Mutating a nanobody against a Deinococcus N-acetyltransferase domain-containing protein

Target sequence: MYVGFLASTQGGEVVAGAGLLVLEWGPSRGDPQPYRARVVNIWTHPDWRRQGLAREGVLACLDAARQRGVTRLSLGTTAAAQGLYASLGFRGSATEMTLVL

Starting nanobody, numbered sequentially along the chain: EVQLVESGGGLVQAGGSLRLSCAASGSIFSISKVGWYRQAPGKQRVVVASINSNNIMLYSNSVKGRFTISRDNAKNTVYLQMNSLKPEDTAVYYCWLKPTRDLQYWGQGTQVTVSS

Predicted complex (target, then binder):
Amino acid sequence: MYVGFLASTQGGEVVAGAGLLVLEWGPSRGDPQPYRARVVNIWTHPDWRRQGLAREGVLACLDAARQRGVTRLSLGTTAAAQGLYASLGFRGSATEMTLVL
Amino acid sequence: EVQLVESGGGLVQAGGSLRLSCAASGSIFSISKVGWYRQAPGKQRVVVASINSNNIMLYSNSVKGRFTISRDNAKNTVYLQMNSLKPEDTAVYYCWLKPTRDLQYWGQGTQVTVSS
Repeated sequence: MYVGFLASTQGGEVVAGAGLLVLEWGPSRGDPQPYRARVVNIWTHPDWRRQGLAREGVLACLDAARQRGVTRLSLGTTAAAQGLYASLGFRGSATEMTLVL
Repeated sequence: EVQLVESGGGLVQAGGSLRLSCAASGSIFSISKVGWYRQAPGKQRVVVASINSNNIMLYSNSVKGRFTISRDNAKNTVYLQMNSLKPEDTAVYYCWLKPTRDLQYWGQGTQVTVSS
């Protein structure tokens, strides 16, 4: 399930976006609720950066996850965005592995 | 202390329109992010739209193009114009005001019911 958010100026220009994927994960040890979520598609138009729009988009995603009873979220980050996500309580993990096929 | 009073809810047929209003007391409206959440029966409260103090509007994709948020700082009032209403828009709509990251206020809610 995808939940999306778009930010616009009064002139109708879309200047930022945010998305949340809600995934049926199944219950796990210590967490019986079956859903997890991933924050995706965080972007801000270059001319509108440094005005907190990415932060607002991520906060909307966290609220949407919380309202669905999701307790665990993830995202991928760039080095430039790591400070933003850390300030919102995201922590890095050494245990994630990926495979390109 | 801030009080929020919603109005404009009601019963409407699908395809119809409603305009919600929320009047805020106090002096912090103009510096606050303000907006609307909704809660359908048996579901959780979710964001519909918000507008910050710089007039940047955030919409859930489910309502973008149908709903329009606006604010009038002189009247301490935020509006939600709801067009092309669908039965799935049926919910209690809550006004919301956030002056800081750690402080937020909620209205009592106004019912919107969209019949098919």

Every structure and binding effect described here was computed rather than measured.

The first round combined L58N in the nanobody's CDR2 with R101F in CDR3, and ranked worse than its parent, the starting design. L58 had rested against target F5, while R101 had sat near the like charge of target R55. The variant could not be placed reliably, leaving the responsible mutation unclear.

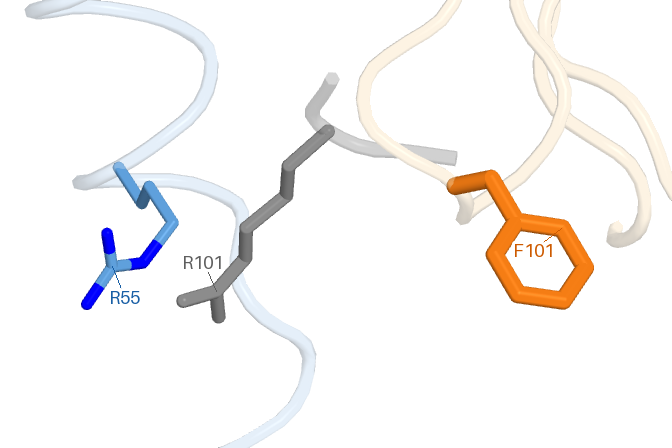
R101F near target R55, overlaid on the parent's pose, with the old side chain gray, the new one orange and target residues blue. The close-ups each come from a single predicted structure, whose polar contacts are dashed; the discussion ignores those that don't recur across predictions.

L58D with Y59V was expected to be a far weaker binder. Besides the L58 contact, the parent had a backbone hydrogen bond from Y59 to target L6, on a strand. No dependable pose emerged. A charge beside the target's oily F5 was plausibly costly, though valine may have contributed.

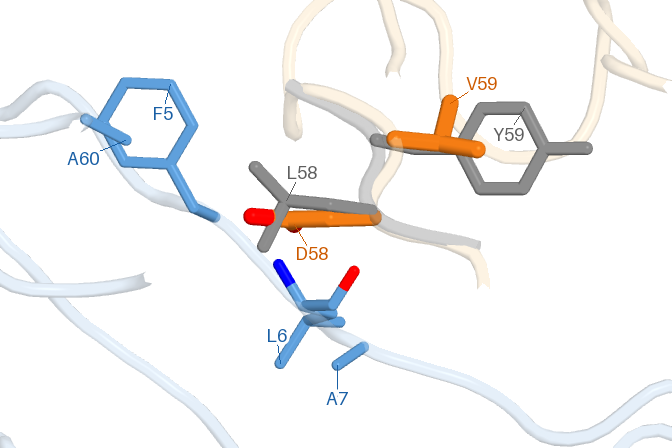
L58D and Y59V, overlaid on the parent's pose, with target F5, L6, A7 and A60.

With L58T alone, the modelled interaction got weaker. The pose was again uncertain, so one substitution here was enough to unsettle it. Smaller and more polar than leucine, threonine probably covered target F5 poorly.

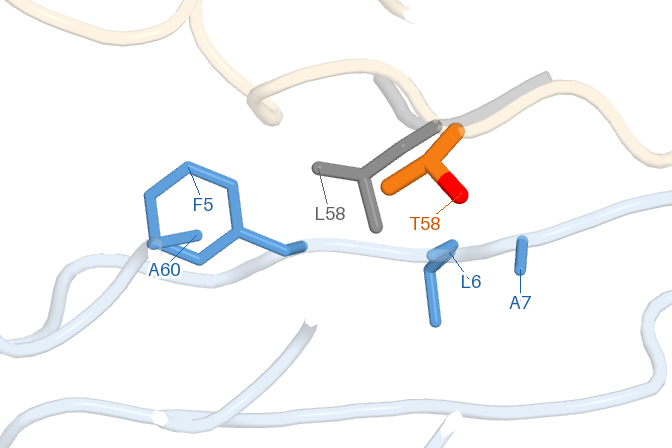
L58T with target F5, L6, A7 and A60.

N54G, in CDR2, ranked about level with the parent and was not kept. Neither asparagine nor glycine touched the target consistently, so there was apparently little to lose.

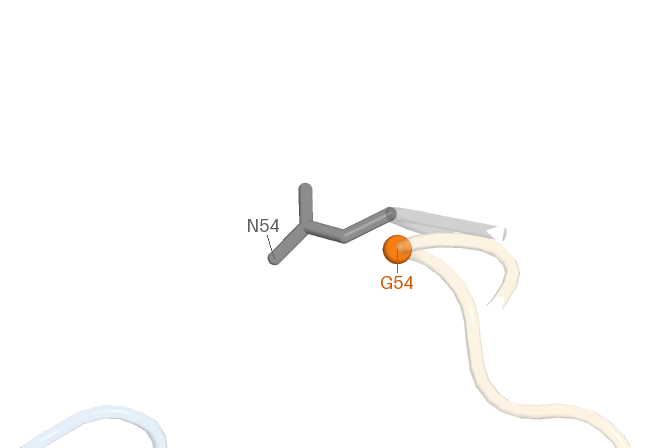
N54G, with no target residue close enough to draw.

Pairing I56E with R101F ranked far worse. In CDR2, I56 had nestled against target T9, W48 and L53, and the variant had no trustworthy pose. Glutamate would suit that largely nonpolar patch badly, but its effect could not be separated from that of R101F.

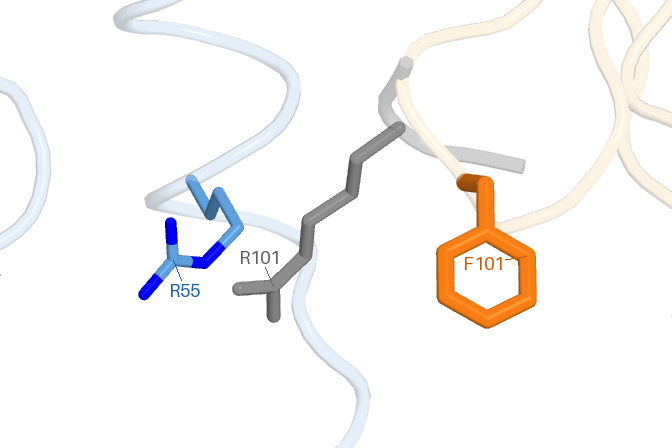
R101F, overlaid on the parent's pose, near target R55.

R101D left the modelled interaction essentially unchanged and was set aside. It removed the positive charge near target R55, but aspartate found no lasting partner. The apparent repulsion seemed to have cost little.

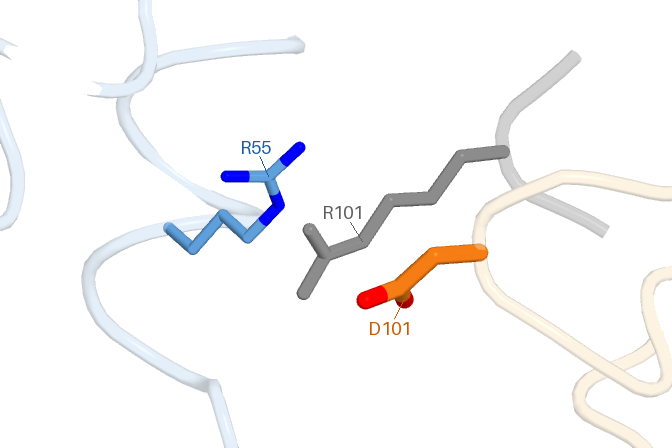
R101D near target R55.

Y59L with R101E also ranked about the same, and the starting design remained the parent. L59 in the nanobody preserved the backbone bond to target L6, and E101 formed a salt bridge with target R55. Either that bridge was worth little, as is common for exposed ones, or the mutations offset each other.

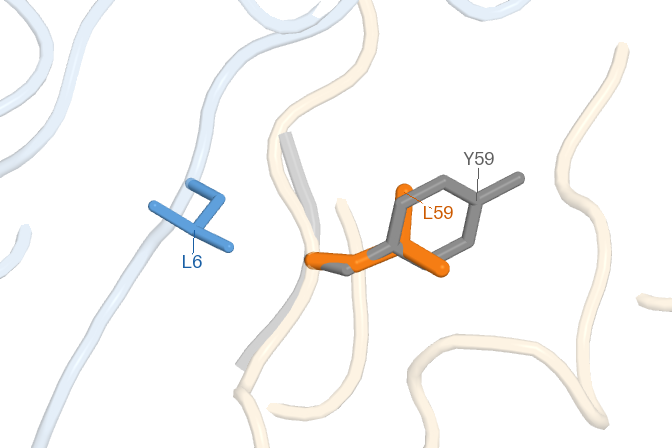
Y59L beside target L6.

The M57D variant was expected to be a weaker binder. M57, in CDR2, had made a backbone hydrogen bond with target S8 and leaned on target Q10, whereas aspartate gave no reliable placement. Aspartate is generally ill suited to strands and may have disturbed the backbone pairing.

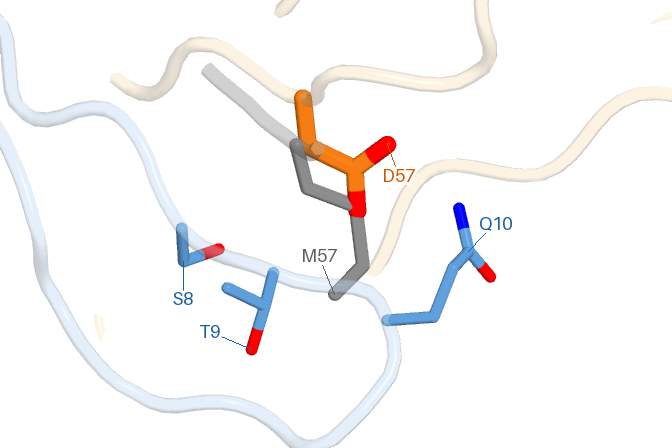
M57D with target S8, T9 and Q10.

Y59T ranked better and became the new parent. Threonine made the same backbone bond to target L6 as tyrosine, so the contacts did not explain the gain. Its branched side chain favors extended backbones, which may have steadied the pairing.

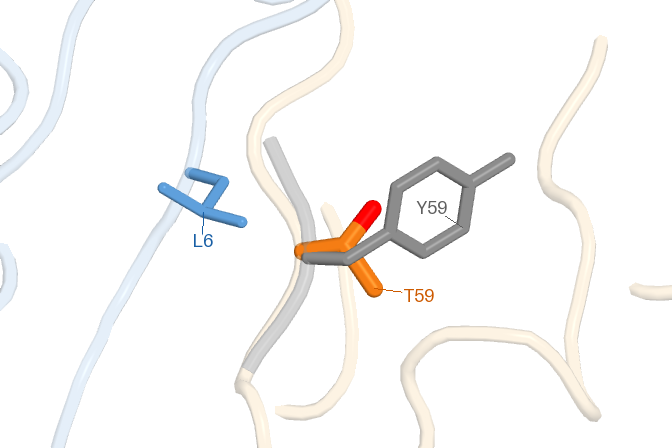
Y59T beside target L6.

With N52Y, in CDR2, the modelled interaction stayed much the same, and the mutation was dropped. Asparagine had only grazed target L53, while tyrosine lay against both L53 and E56 on the target's helix. However, nanobody I56 lost its own contact with L53, suggesting a trade rather than a net gain.

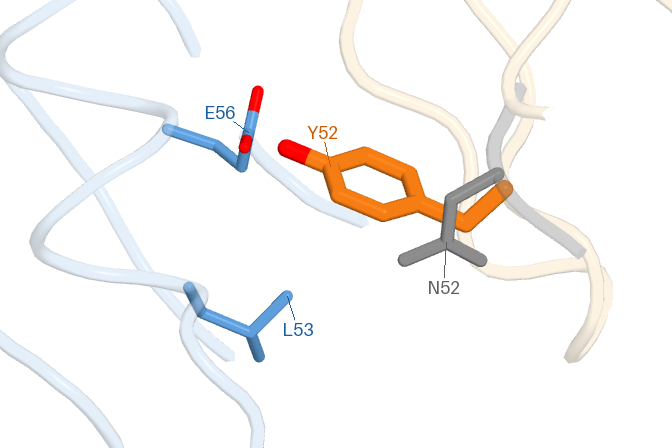
N52Y with target L53 and E56.

L58Y made the modelled interaction far weaker. In this parent, L58 touched target A7, and tyrosine left the pose unresolved. The ring's bulk or its polar hydroxyl might have been hard to accommodate.

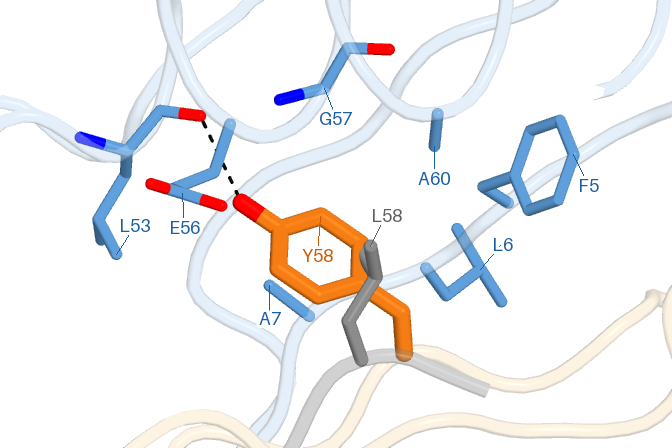
L58Y with target F5, A7, E56, G57 and A60.

L58F was expected to be a stronger binder and was carried forward. In place of leucine's contact with target A7, phenylalanine reached target F5, E56, G57 and A60, spanning strand and helix. New hydrogen bonds also joined nanobody S50 to target E56 and nanobody N52 to target Q51. Since phenylalanine is tyrosine without the hydroxyl, that group was the likely problem in the previous round.

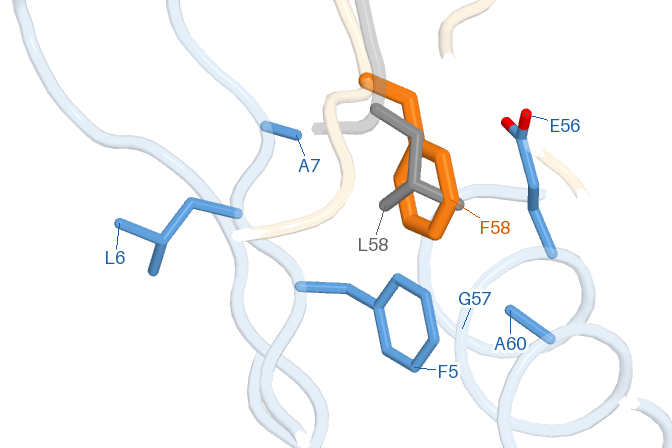
L58F with target F5, A7, E56, G57 and A60.

Q104R, in CDR3, ranked worse. Glutamine had no persistent contact, and arginine gained a salt bridge to target D63. Meanwhile, nanobody K33 stopped pressing against target E56, and framework V46 lost touch with target D63. The new charge pair apparently did not repay those losses.

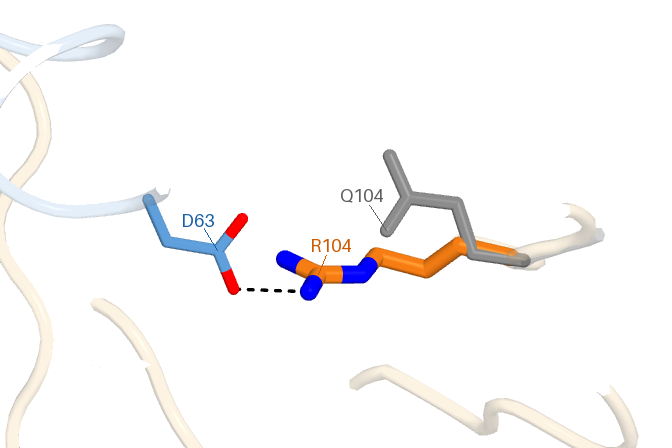
Q104R near target D63, with the parent overlaid on the new pose.

The modelled interaction also got weaker with K33R, in CDR1. Lysine had lain against target E56 and formed a salt bridge with it, but arginine merely brushed target E56 and L59. Nanobody N52 gained a hydrogen bond to E56, and framework contacts around target D63 to R68 were reshuffled. Keeping the charge had not kept the fit.

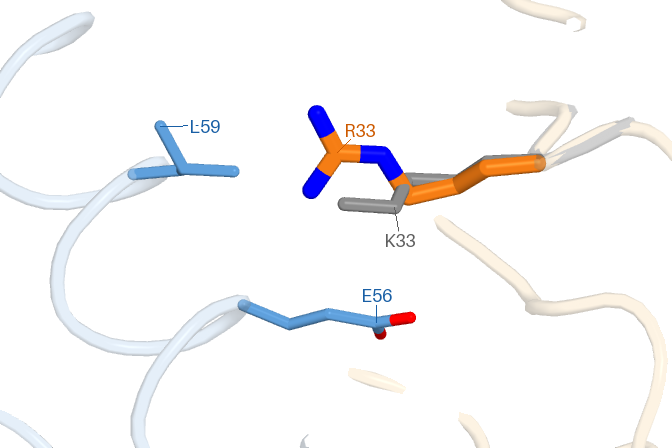
K33R near target E56 and L59, with the parent overlaid on the new pose.

F58V ranked far worse. Where phenylalanine had linked target F5 to the helix, valine yielded no credible pose. Being nonpolar was evidently insufficient, and valine was probably too short to fill the space.

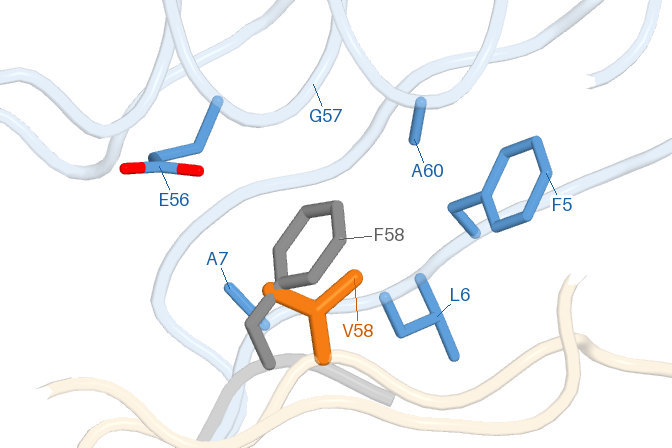
F58V with target F5, A7, E56, G57 and A60.

K33S together with M57S was expected to be a weaker binder. S33 scarcely reached target E56 and lost the salt bridge, while S57 retained the backbone bond to target S8. The pose moved, with the framework gaining hydrogen bonds to target D63 and R68 but losing other contacts nearby. Neither serine was tested separately.

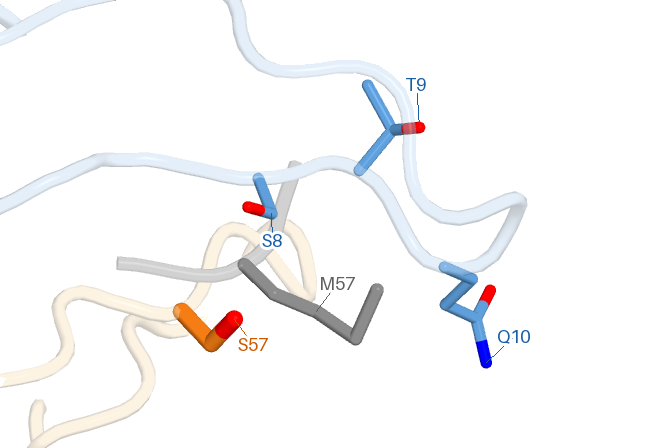
M57S with target S8, T9 and Q10.

N54G was tried again on the current parent, and the modelled interaction got far weaker. N54 now had a hydrogen bond to target Q51, which glycine could not replace. Nanobody F58 gained contact with target A7, but framework contacts with target D63, R66 and Q67 vanished. The once neutral mutation had probably become costly because the asparagine had acquired a partner.

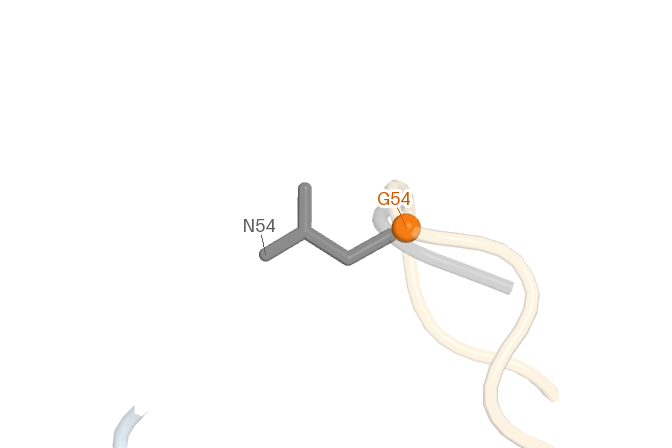
N54G, with the parent overlaid on the new pose and no target residue close enough to draw.

N55R with F58W ranked worse. In CDR2, R55 touched target Q10 just as asparagine had. Tryptophan spread further than phenylalanine, reaching target L6, A7 and A16 to A18 and hydrogen bonding to target E56, but nanobody K33 lost both its packing and its salt bridge with E56. The larger ring may have crowded the site, although the arginine could also have been responsible.

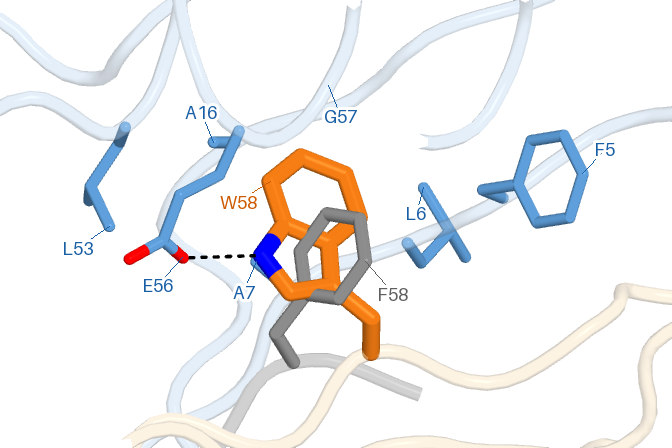
F58W with target F5, L6, A7, A16, E56 and G57.

K33I with F58L was expected to be a stronger binder and was kept. Isoleucine lay against target E56 without lysine's salt bridge, and CDR3's K98 supplied one instead. Leucine exchanged phenylalanine's broader contacts for target A7 and E56. Nanobody Y37 gained a hydrogen bond to target D63 and I56 reached target A7, while the bond from nanobody S50 to E56 disappeared. Because leucine was the original residue, this variant differed from the Y59T parent only by K33I. It outranked a design that had already beaten that parent, so K33I helped alongside leucine, though the value of undoing L58F remained unknown.

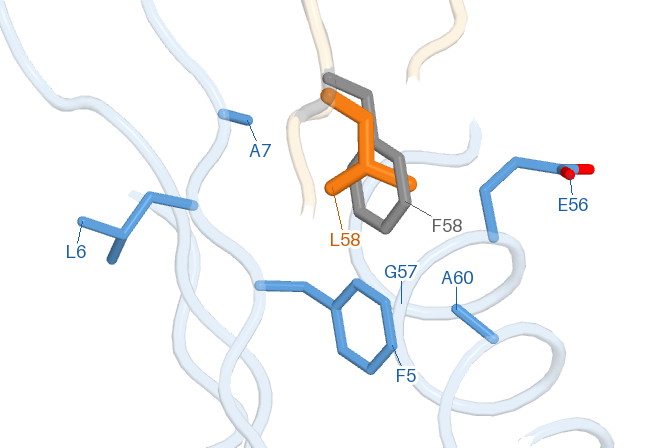
F58L with target F5, A7, E56, G57 and A60.

This was the best design overall. It carried K33I and Y59T, ranked far better than the start, and had a moderately confident predicted interface.

Final nanobody: EVQLVESGGGLVQAGGSLRLSCAASGSIFSISIVGWYRQAPGKQRVVVASINSNNIMLTSNSVKGRFTISRDNAKNTVYLQMNSLKPEDTAVYYCWLKPTRDLQYWGQGTQVTVSS

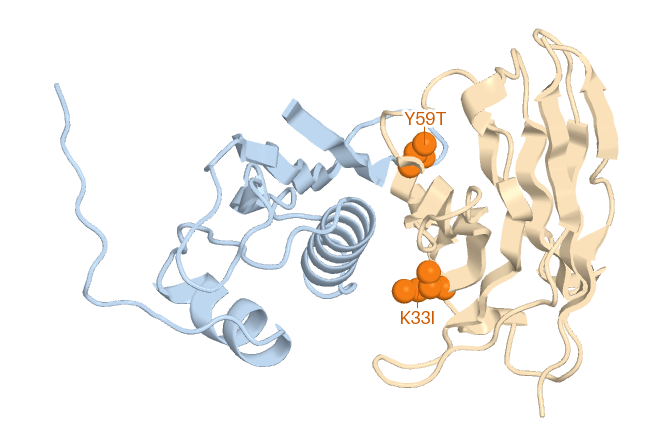
The final complex, with the target pale blue, the nanobody pale orange and side chains that differ from the start as orange spheres.

The predictions favored a binder that paired its backbone with the target's strand, through nanobody positions 57, 59 and 61 to target S8, L6 and G4. Threonine was preferred at 59, and methionine over aspartate at 57. Nanobody position 58 called for leucine or phenylalanine between strand and helix, while short or polar replacements, including tyrosine, fared badly. Isoleucine at 56 covered target A7, T9, W48 and L53, although it was never mutated alone.

Around the helix, the predictions favored isoleucine at nanobody position 33 against target E56, with K98 providing the countercharge, and asparagine at 54 to hydrogen bond with target Q51. Framework Y37, K43, V46 and V47 completed the contact with target A60, D63 and Q67. The choices to avoid were arginine at 33 or 104 and designs placing acidic residues at 56 to 58. Salt bridges added at the margins brought no predicted gain, and extra contacts tended not to pay when they displaced existing ones.